Interviewer: The target is the PRC barrel domain of ribosome maturation factor RimM from Arthrobacter sp.

Its sequence: DEGWYEHELVGLDVRVGDAVVGTISGLRTLPVQDLIVVESPDGKEILIPFVEEIVPEVNVGEKYILVTPPPGL

The starting nanobody, numbered sequentially: EVQLVESGGGLVQPGGSLTLSCAASGFTVSDYSMAWYRQAPGKKRELVAFIAGEDFPVYMDSVKGRFTISRDNAKNSVYLQMNSLRAEDTAVYYCAAFLVDLDAISWGQGTLVTVSS

Predicted structure:
Amino acid sequence: DEGWYEHELVGLDVRVGDAVVGTISGLRTLPVQDLIVVESPDGKEILIPFVEEIVPEVNVGEKYILVTPPPGL
Amino acid sequence: EVQLVESGGGLVQPGGSLTLSCAASGFTVSDYSMAWYRQAPGKKRELVAFIAGEDFPVYMDSVKGRFTISRDNAKNSVYLQMNSLRAEDTAVYYCAAFLVDLDAISWGQGTLVTVSS
Repeated sequence: DEGWYEHELVGLDVRVGDAVVGTISGLRTLPVQDLIVVESPDGKEILIPFVEEIVPEVNVGEKYILVTPPPGL
Repeated sequence: EVQLVESGGGLVQPGGSLTLSCAASGFTVSDYSMAWYRQAPGKKRELVAFIAGEDFPVYMDSVKGRFTISRDNAKNSVYLQMNSLRAEDTAVYYCAAFLVDLDAISWGQGTLVTVSS
């Protein structure tokens, strides 16, 4: 399955609905689960599983991903 | 040293309920994203439920409406309430912590849930 390279994802806005809540700062490719590193504007980092139920849309052209909103971002 | 210890698995009939518990040590559960995964025989380990921040859970479609993930910060523990269990829920269930400092998922030993007539 064609995936995404880290350089294509780093810097994309992380949106919850229409609100930008952070940016992608990294991608971790682990044997069981790929994780996206999300950095909030205050510098806090959170790991999010890279699955459709959490990340239903990746739009490199418009430079964002949609995330099911976790409280505390 | 980080440890996650699952408990509460067992044998149940279809339609039954179980509560899984995950006691954490070596870190504070409220500081990190936590999840439950499961692995059925012959299948990959898969995400079941995920919780980050203050009580905002996300569920895989296969368990929505039947399972509830929750966190008890006073006991440094995470729970999975499983209702309306089905045969396809049979698996070893693993508690997971997403430890950004280690670029890793920390896993428990697993607890077996068998749903069978």

All structures and binding effects discussed here are inferred by computation rather than observed.

If the binder carries I to F at position 105, does it lose grip on the target?

Designer: Yes, its predicted grip loosens. In CDR3, I105 rests against the target's L30, Q33 and L35. With phenylalanine, no reliable binding arrangement emerges, so perhaps the rigid ring fits this patch less well than a branched aliphatic chain. The starting design remains the running best.

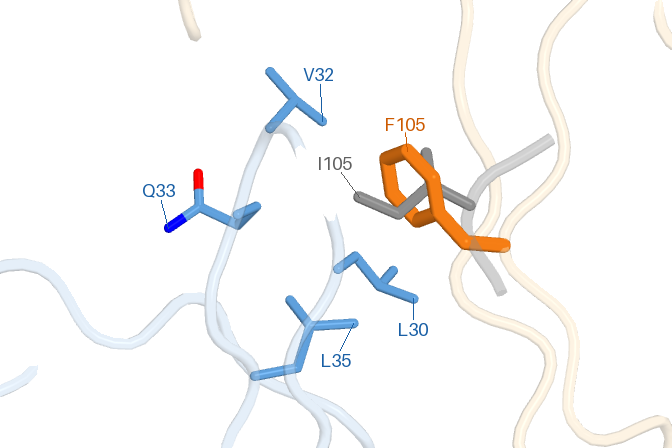
I to F at position 105, with the old side chain gray, the new one orange and target residues L30, V32, Q33 and L35 blue. In every panel, a dashed line is a polar contact in that particular model; the text follows the consensus of the predictions, so the two can differ.

Interviewer: Is binding preserved with L to I at position 99?

Designer: Yes, essentially preserved in the prediction. Either side chain at this CDR3 position only grazes the target's L47, so moving the branch point probably matters little. The replacement is not kept.

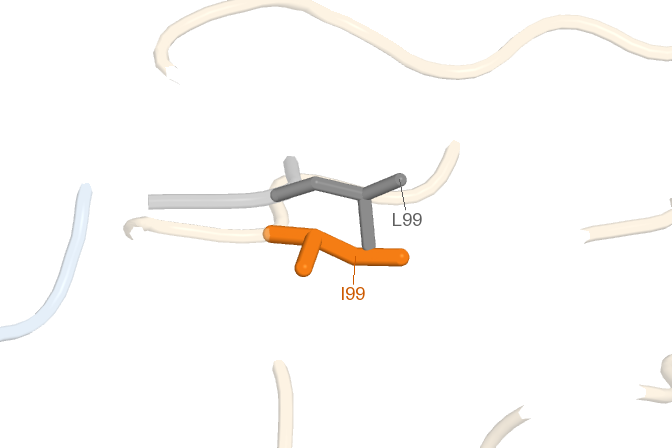
L to I at position 99, with no target residue close enough to draw.

Interviewer: Does A to P at position 52 hurt or help?

Designer: Neither, as modelled. Alanine and proline in this CDR2 spot both just brush the target's P70 and P71. A hydrogen bond from binder S33 to the backbone of target L47 disappears without evident cost. Alanine stays.

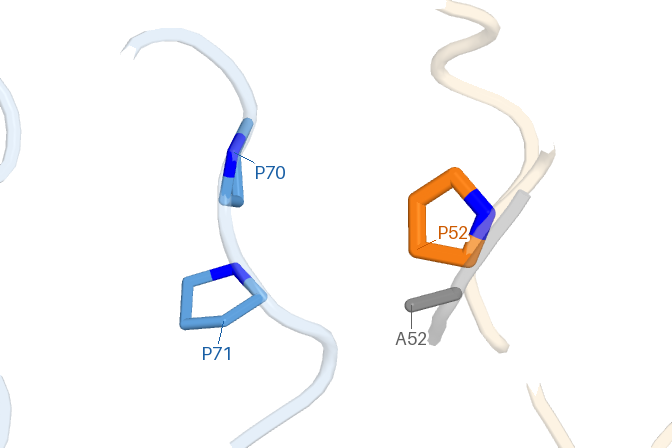
A to P at position 52, beside target P70 and P71.

Interviewer: Is binding better after L to I at position 99 together with D to G at position 103?

Designer: Not better; predicted binding is about unchanged. Position 99 still hardly meets the target. Glycine gives up the packing and salt bridge between binder D103 and target R28, leaving only faint contact with target R28 and L30. That suggests the charge pair contributes little, as often happens when water competes for the charges. Neither replacement is kept.

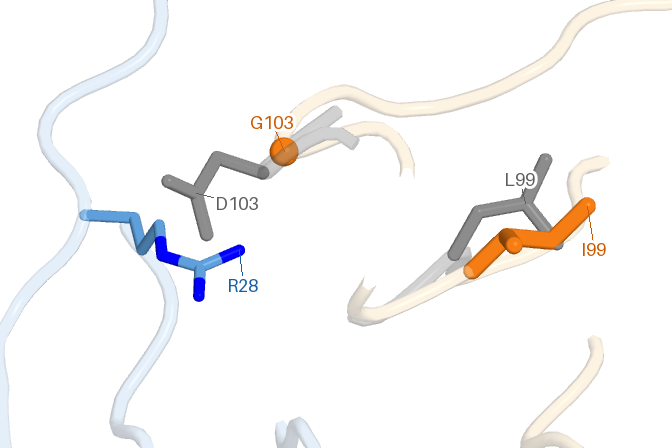
D to G at position 103 and L to I at position 99, with target R28.

Interviewer: Would F to N at position 56, plus A to G at position 104, loosen the grip?

Designer: No, the computed grip tightens, and this design becomes the running best. Binder F56 lies against target P69 and P70, while the smaller, polar asparagine keeps only P69. Binder G104 skims target L30, as alanine does, and also target L47. Elsewhere, binder V58 gains contact with target E53, and the S33 hydrogen bond goes. These contacts don't readily explain the gain, and neither replacement can be credited alone.

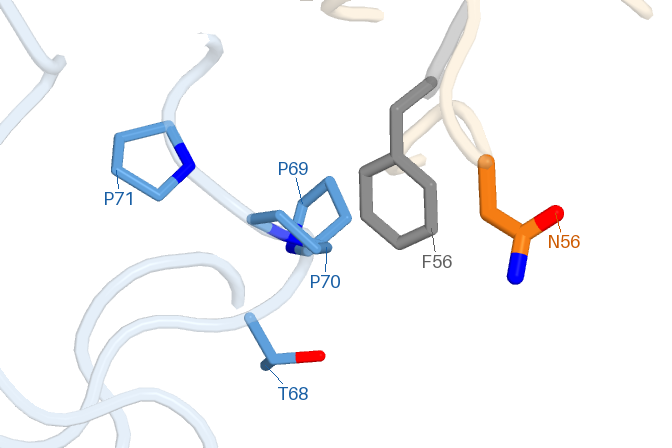
F to N at position 56, near target T68, P69, P70 and P71.

Interviewer: Does that design's binding survive F to M at position 98?

Designer: Yes, it is predicted to be essentially preserved. Flexible, nonpolar methionine covers the same target residues as this CDR3 phenylalanine: L35, L47 and P49. The binder's S33 hydrogen bond returns, but with no overall advantage, F98 stays.

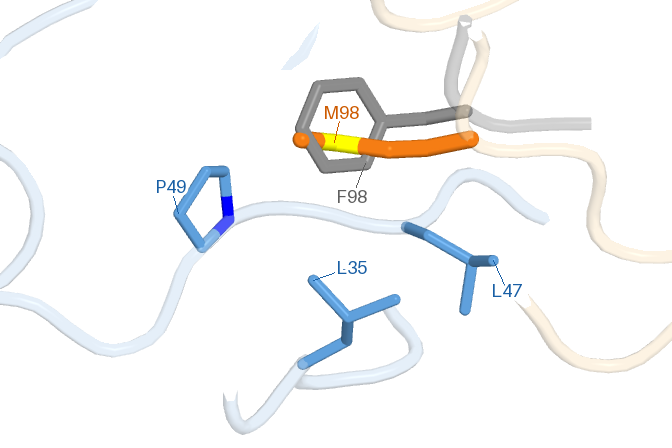
F to M at position 98, facing target L35, L47 and P49.

Interviewer: Say whether F to W at position 50 hurts or helps.

Designer: It helps predicted binding. In CDR2, F50 contacts target P49 and I54. Tryptophan keeps both and reaches target P69 and P71 too. Proline rings pair well with aromatic faces, so the broader indole plausibly covers this surface better, even though the binder's own L47 loses contact with target P49. W50 joins the running best.

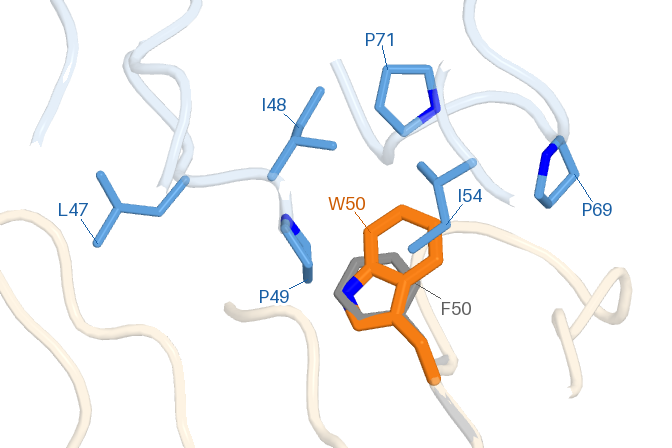
F to W at position 50, among target residues including P49, I54, P69 and P71.

Interviewer: Is binding better after V to L at position 58 and F to H at position 98, or not?

Designer: It's predicted to be far worse. Binder L58 still meets target E53, I54 and P69, and binder H98 still meets target L35, L47 and P49. Putting polar histidine against that greasy patch may be costly, but the longer leucine could share the blame. Both are dropped.

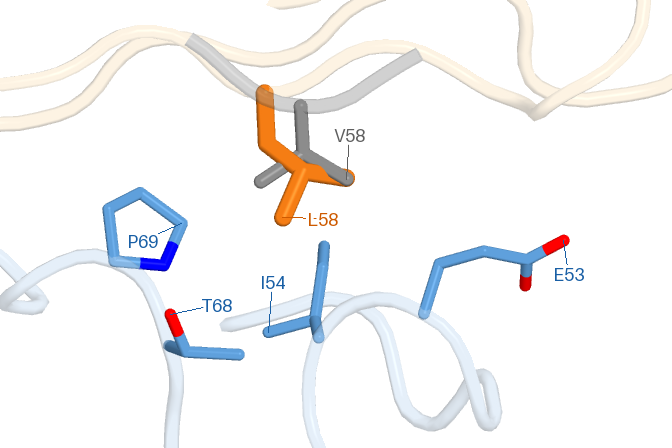
V to L at position 58, with target E53, I54, T68 and P69.

Interviewer: With F to W at position 98, would the binder lose grip?

Designer: Yes, its modelled grip loosens sharply. Phenylalanine sits against target L35, L47 and P49, whereas the tryptophan design cannot be placed with confidence. The site may lack room for a double ring, so F98 is retained.

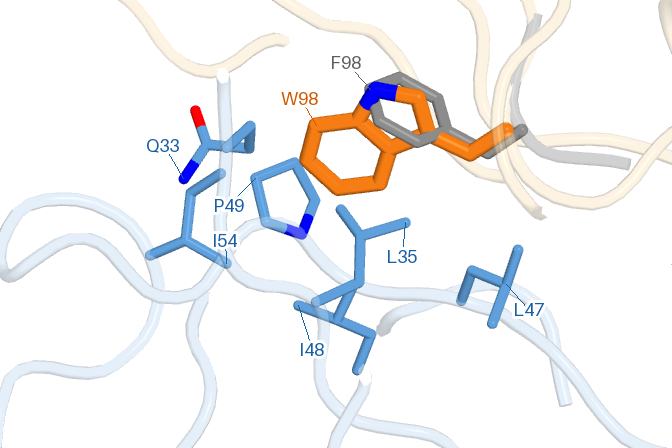
F to W at position 98, laid onto the earlier design's pose near target residues including L35, L47 and P49.

Interviewer: Is binding preserved with G to W at position 104?

Designer: No, it's greatly reduced in the prediction. Glycine lies at the fringe of target L30 and L47, and tryptophan yields no trustworthy complex. Its bulk may crowd the target or distort CDR3. Glycine stays.

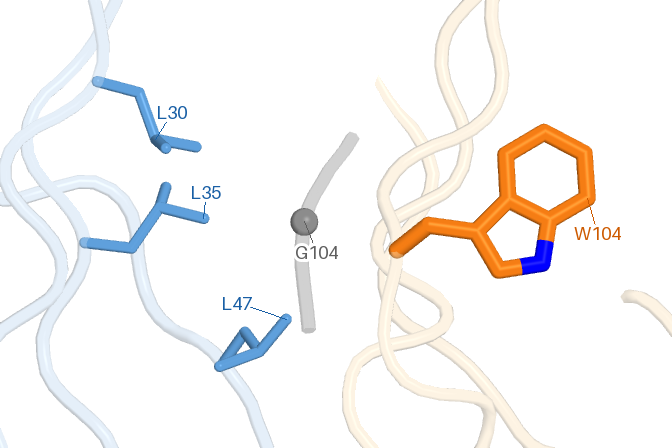
G to W at position 104, laid onto the earlier design's pose beside target L30, L35 and L47.

Interviewer: Does P to I at position 57 help or hurt?

Designer: It helps, by the prediction, and enters the running best. Proline has no consistent target contact, and isoleucine only grazes target P69. However, neighboring binder N56 now settles against target P70 and hydrogen bonds to its backbone. The benefit may be indirect, with removal of proline's constraint letting CDR2 position the asparagine better.

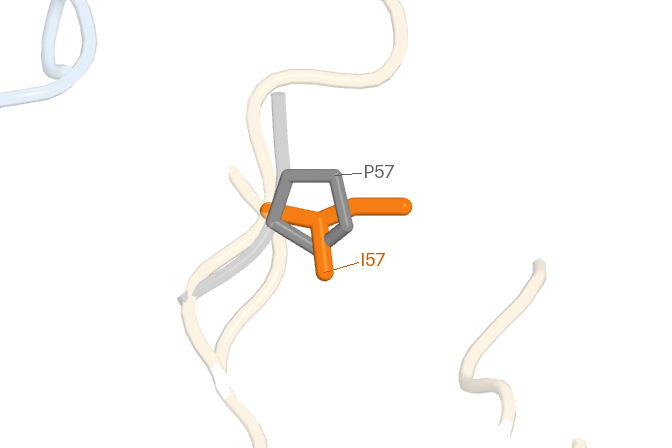
P to I at position 57, with no target residue near enough to show.

Interviewer: On this running best, is binding better after F to M at position 98?

Designer: No, computed binding is worse. Here F98 contacts target L35 and P49. Methionine adds target L47, binder W50 picks up target I48, and the binder's S33 hydrogen bond returns, so the contacts don't explain the decline. The same replacement is neutral before W50 and I57 arrive, which suggests its effect depends on the surrounding design. It is not kept.

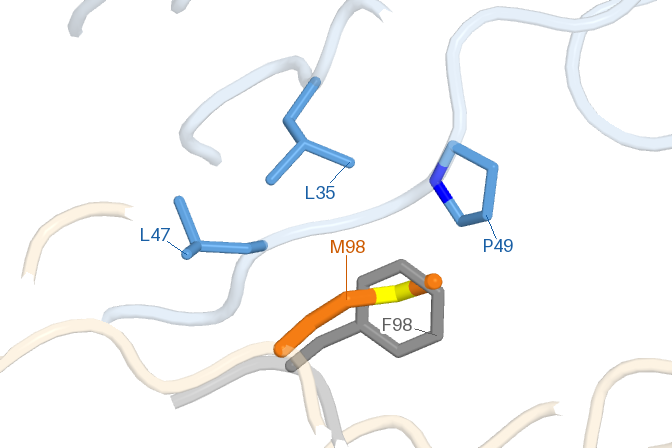
F to M at position 98, alongside target L35, L47 and P49.

Interviewer: Would W to F at position 50, combined with F to L at position 98, cost any grip?

Designer: Yes, the expected grip is far looser. Binder F50 holds target P49 and I54 but no longer reaches P69 or P71, and binder A52 also loses its packing against target P71. Binder L98 meets target L35, L47, I48 and P49, yet lacks phenylalanine's flat face. Reduced proline coverage is a plausible cause, though either replacement may contribute. Neither carries forward.

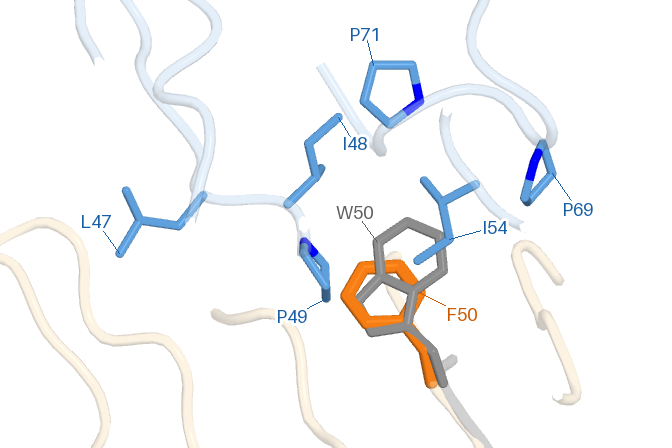
W to F at position 50, with target residues including P49, I54, P69 and P71.

Interviewer: Does binding hold up with A to V at position 52?

Designer: No, predicted binding is reduced. Valine touches target P71 as alanine now does, but binder W50 loses target P71 and binder N56 no longer nestles against target P70. The branched side chain may nudge its neighbors out of place. Alanine remains.

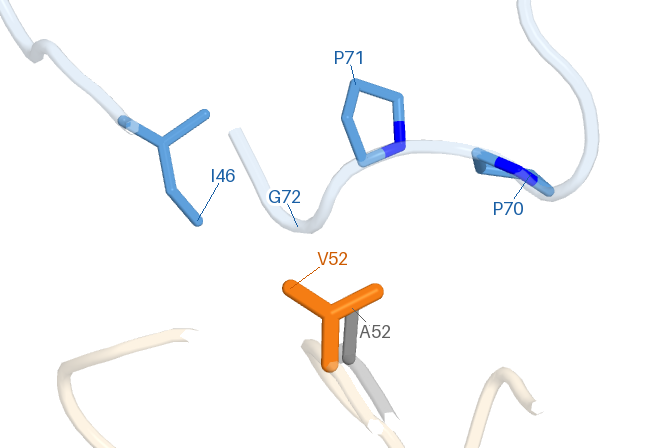
A to V at position 52, near target I46, P70, P71 and G72.

Interviewer: Say whether W to V at position 50 helps or hurts.

Designer: It hurts badly in the model. Where tryptophan spans target P49, I54, P69 and P71, valine scarcely reaches the first two. Binder A52, N56 and F98 also lose contact with target P71, P69 and L35, respectively. A small nonpolar group seems unable to fill this space, and W50 stays.

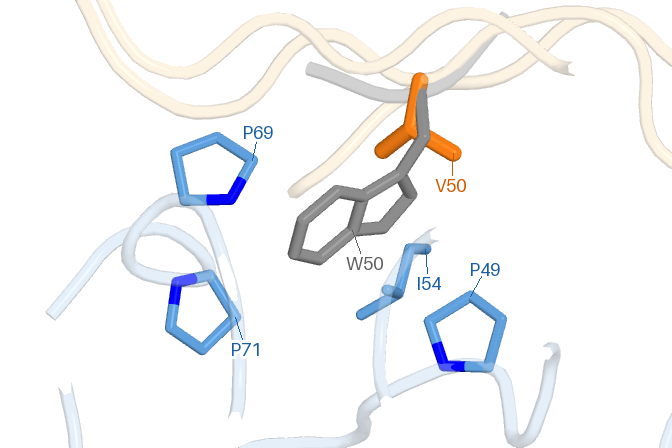
W to V at position 50, opposite target P49, I54, P69 and P71.

Interviewer: Is binding better after I to L at position 57 with F to M at position 98?

Designer: No, it's predicted to be worse. Leucine skims target P69 just as isoleucine does. Methionine again adds target L47, while binder A52 loses its packing against target P71. The decline resembles that with methionine alone on this background, so leucine's own effect is unclear. Neither is kept.

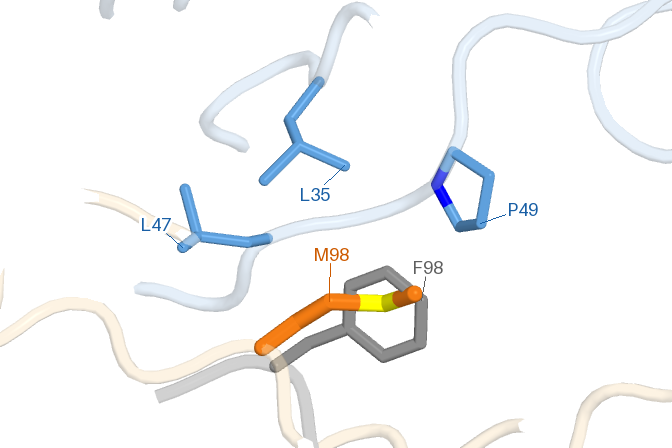
F to M at position 98, shown with target L35, L47 and P49.

Interviewer: Which design is best overall?

Designer: The one combining F to W at position 50, F to N at position 56, P to I at position 57 and A to G at position 104. It is predicted to bind far better than the start, with a confidently modelled interface.

Its sequence: EVQLVESGGGLVQPGGSLTLSCAASGFTVSDYSMAWYRQAPGKKRELVAWIAGEDNIVYMDSVKGRFTISRDNAKNSVYLQMNSLRAEDTAVYYCAAFLVDLDGISWGQGTLVTVSS

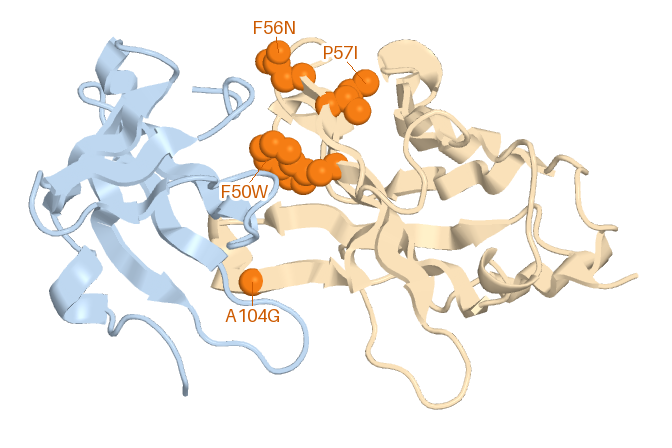
The whole final complex, with the target pale blue, the binder pale orange and side chains that differ from the start as orange spheres.

Interviewer: What does this target want from a binder?

Designer: The predictions favor well-sized nonpolar side chains over its leucines and prolines. At binder position 50, that means broad tryptophan spanning target P49, I54, P69 and P71. At 98, it means phenylalanine against target L35 and P49, and at 105, isoleucine against target L30, Q33 and L35. They also favor small residues at 52 and 104, and isoleucine at 57 beside an N56 that bonds to the target's backbone. Binder framework residues Y37, R45 and W107 cover target V32, with Y37 hydrogen bonding to target Q33, though their importance is untested.

The predictions discourage shrinking binder position 50, valine at 52, tryptophan at 98 or 104, phenylalanine at 105, and methionine at 98 once W50 and I57 are present. Extra contacts alone are a poor guide: neither the binder's S33 hydrogen bond nor its D103 salt bridge tracks with better predicted binding.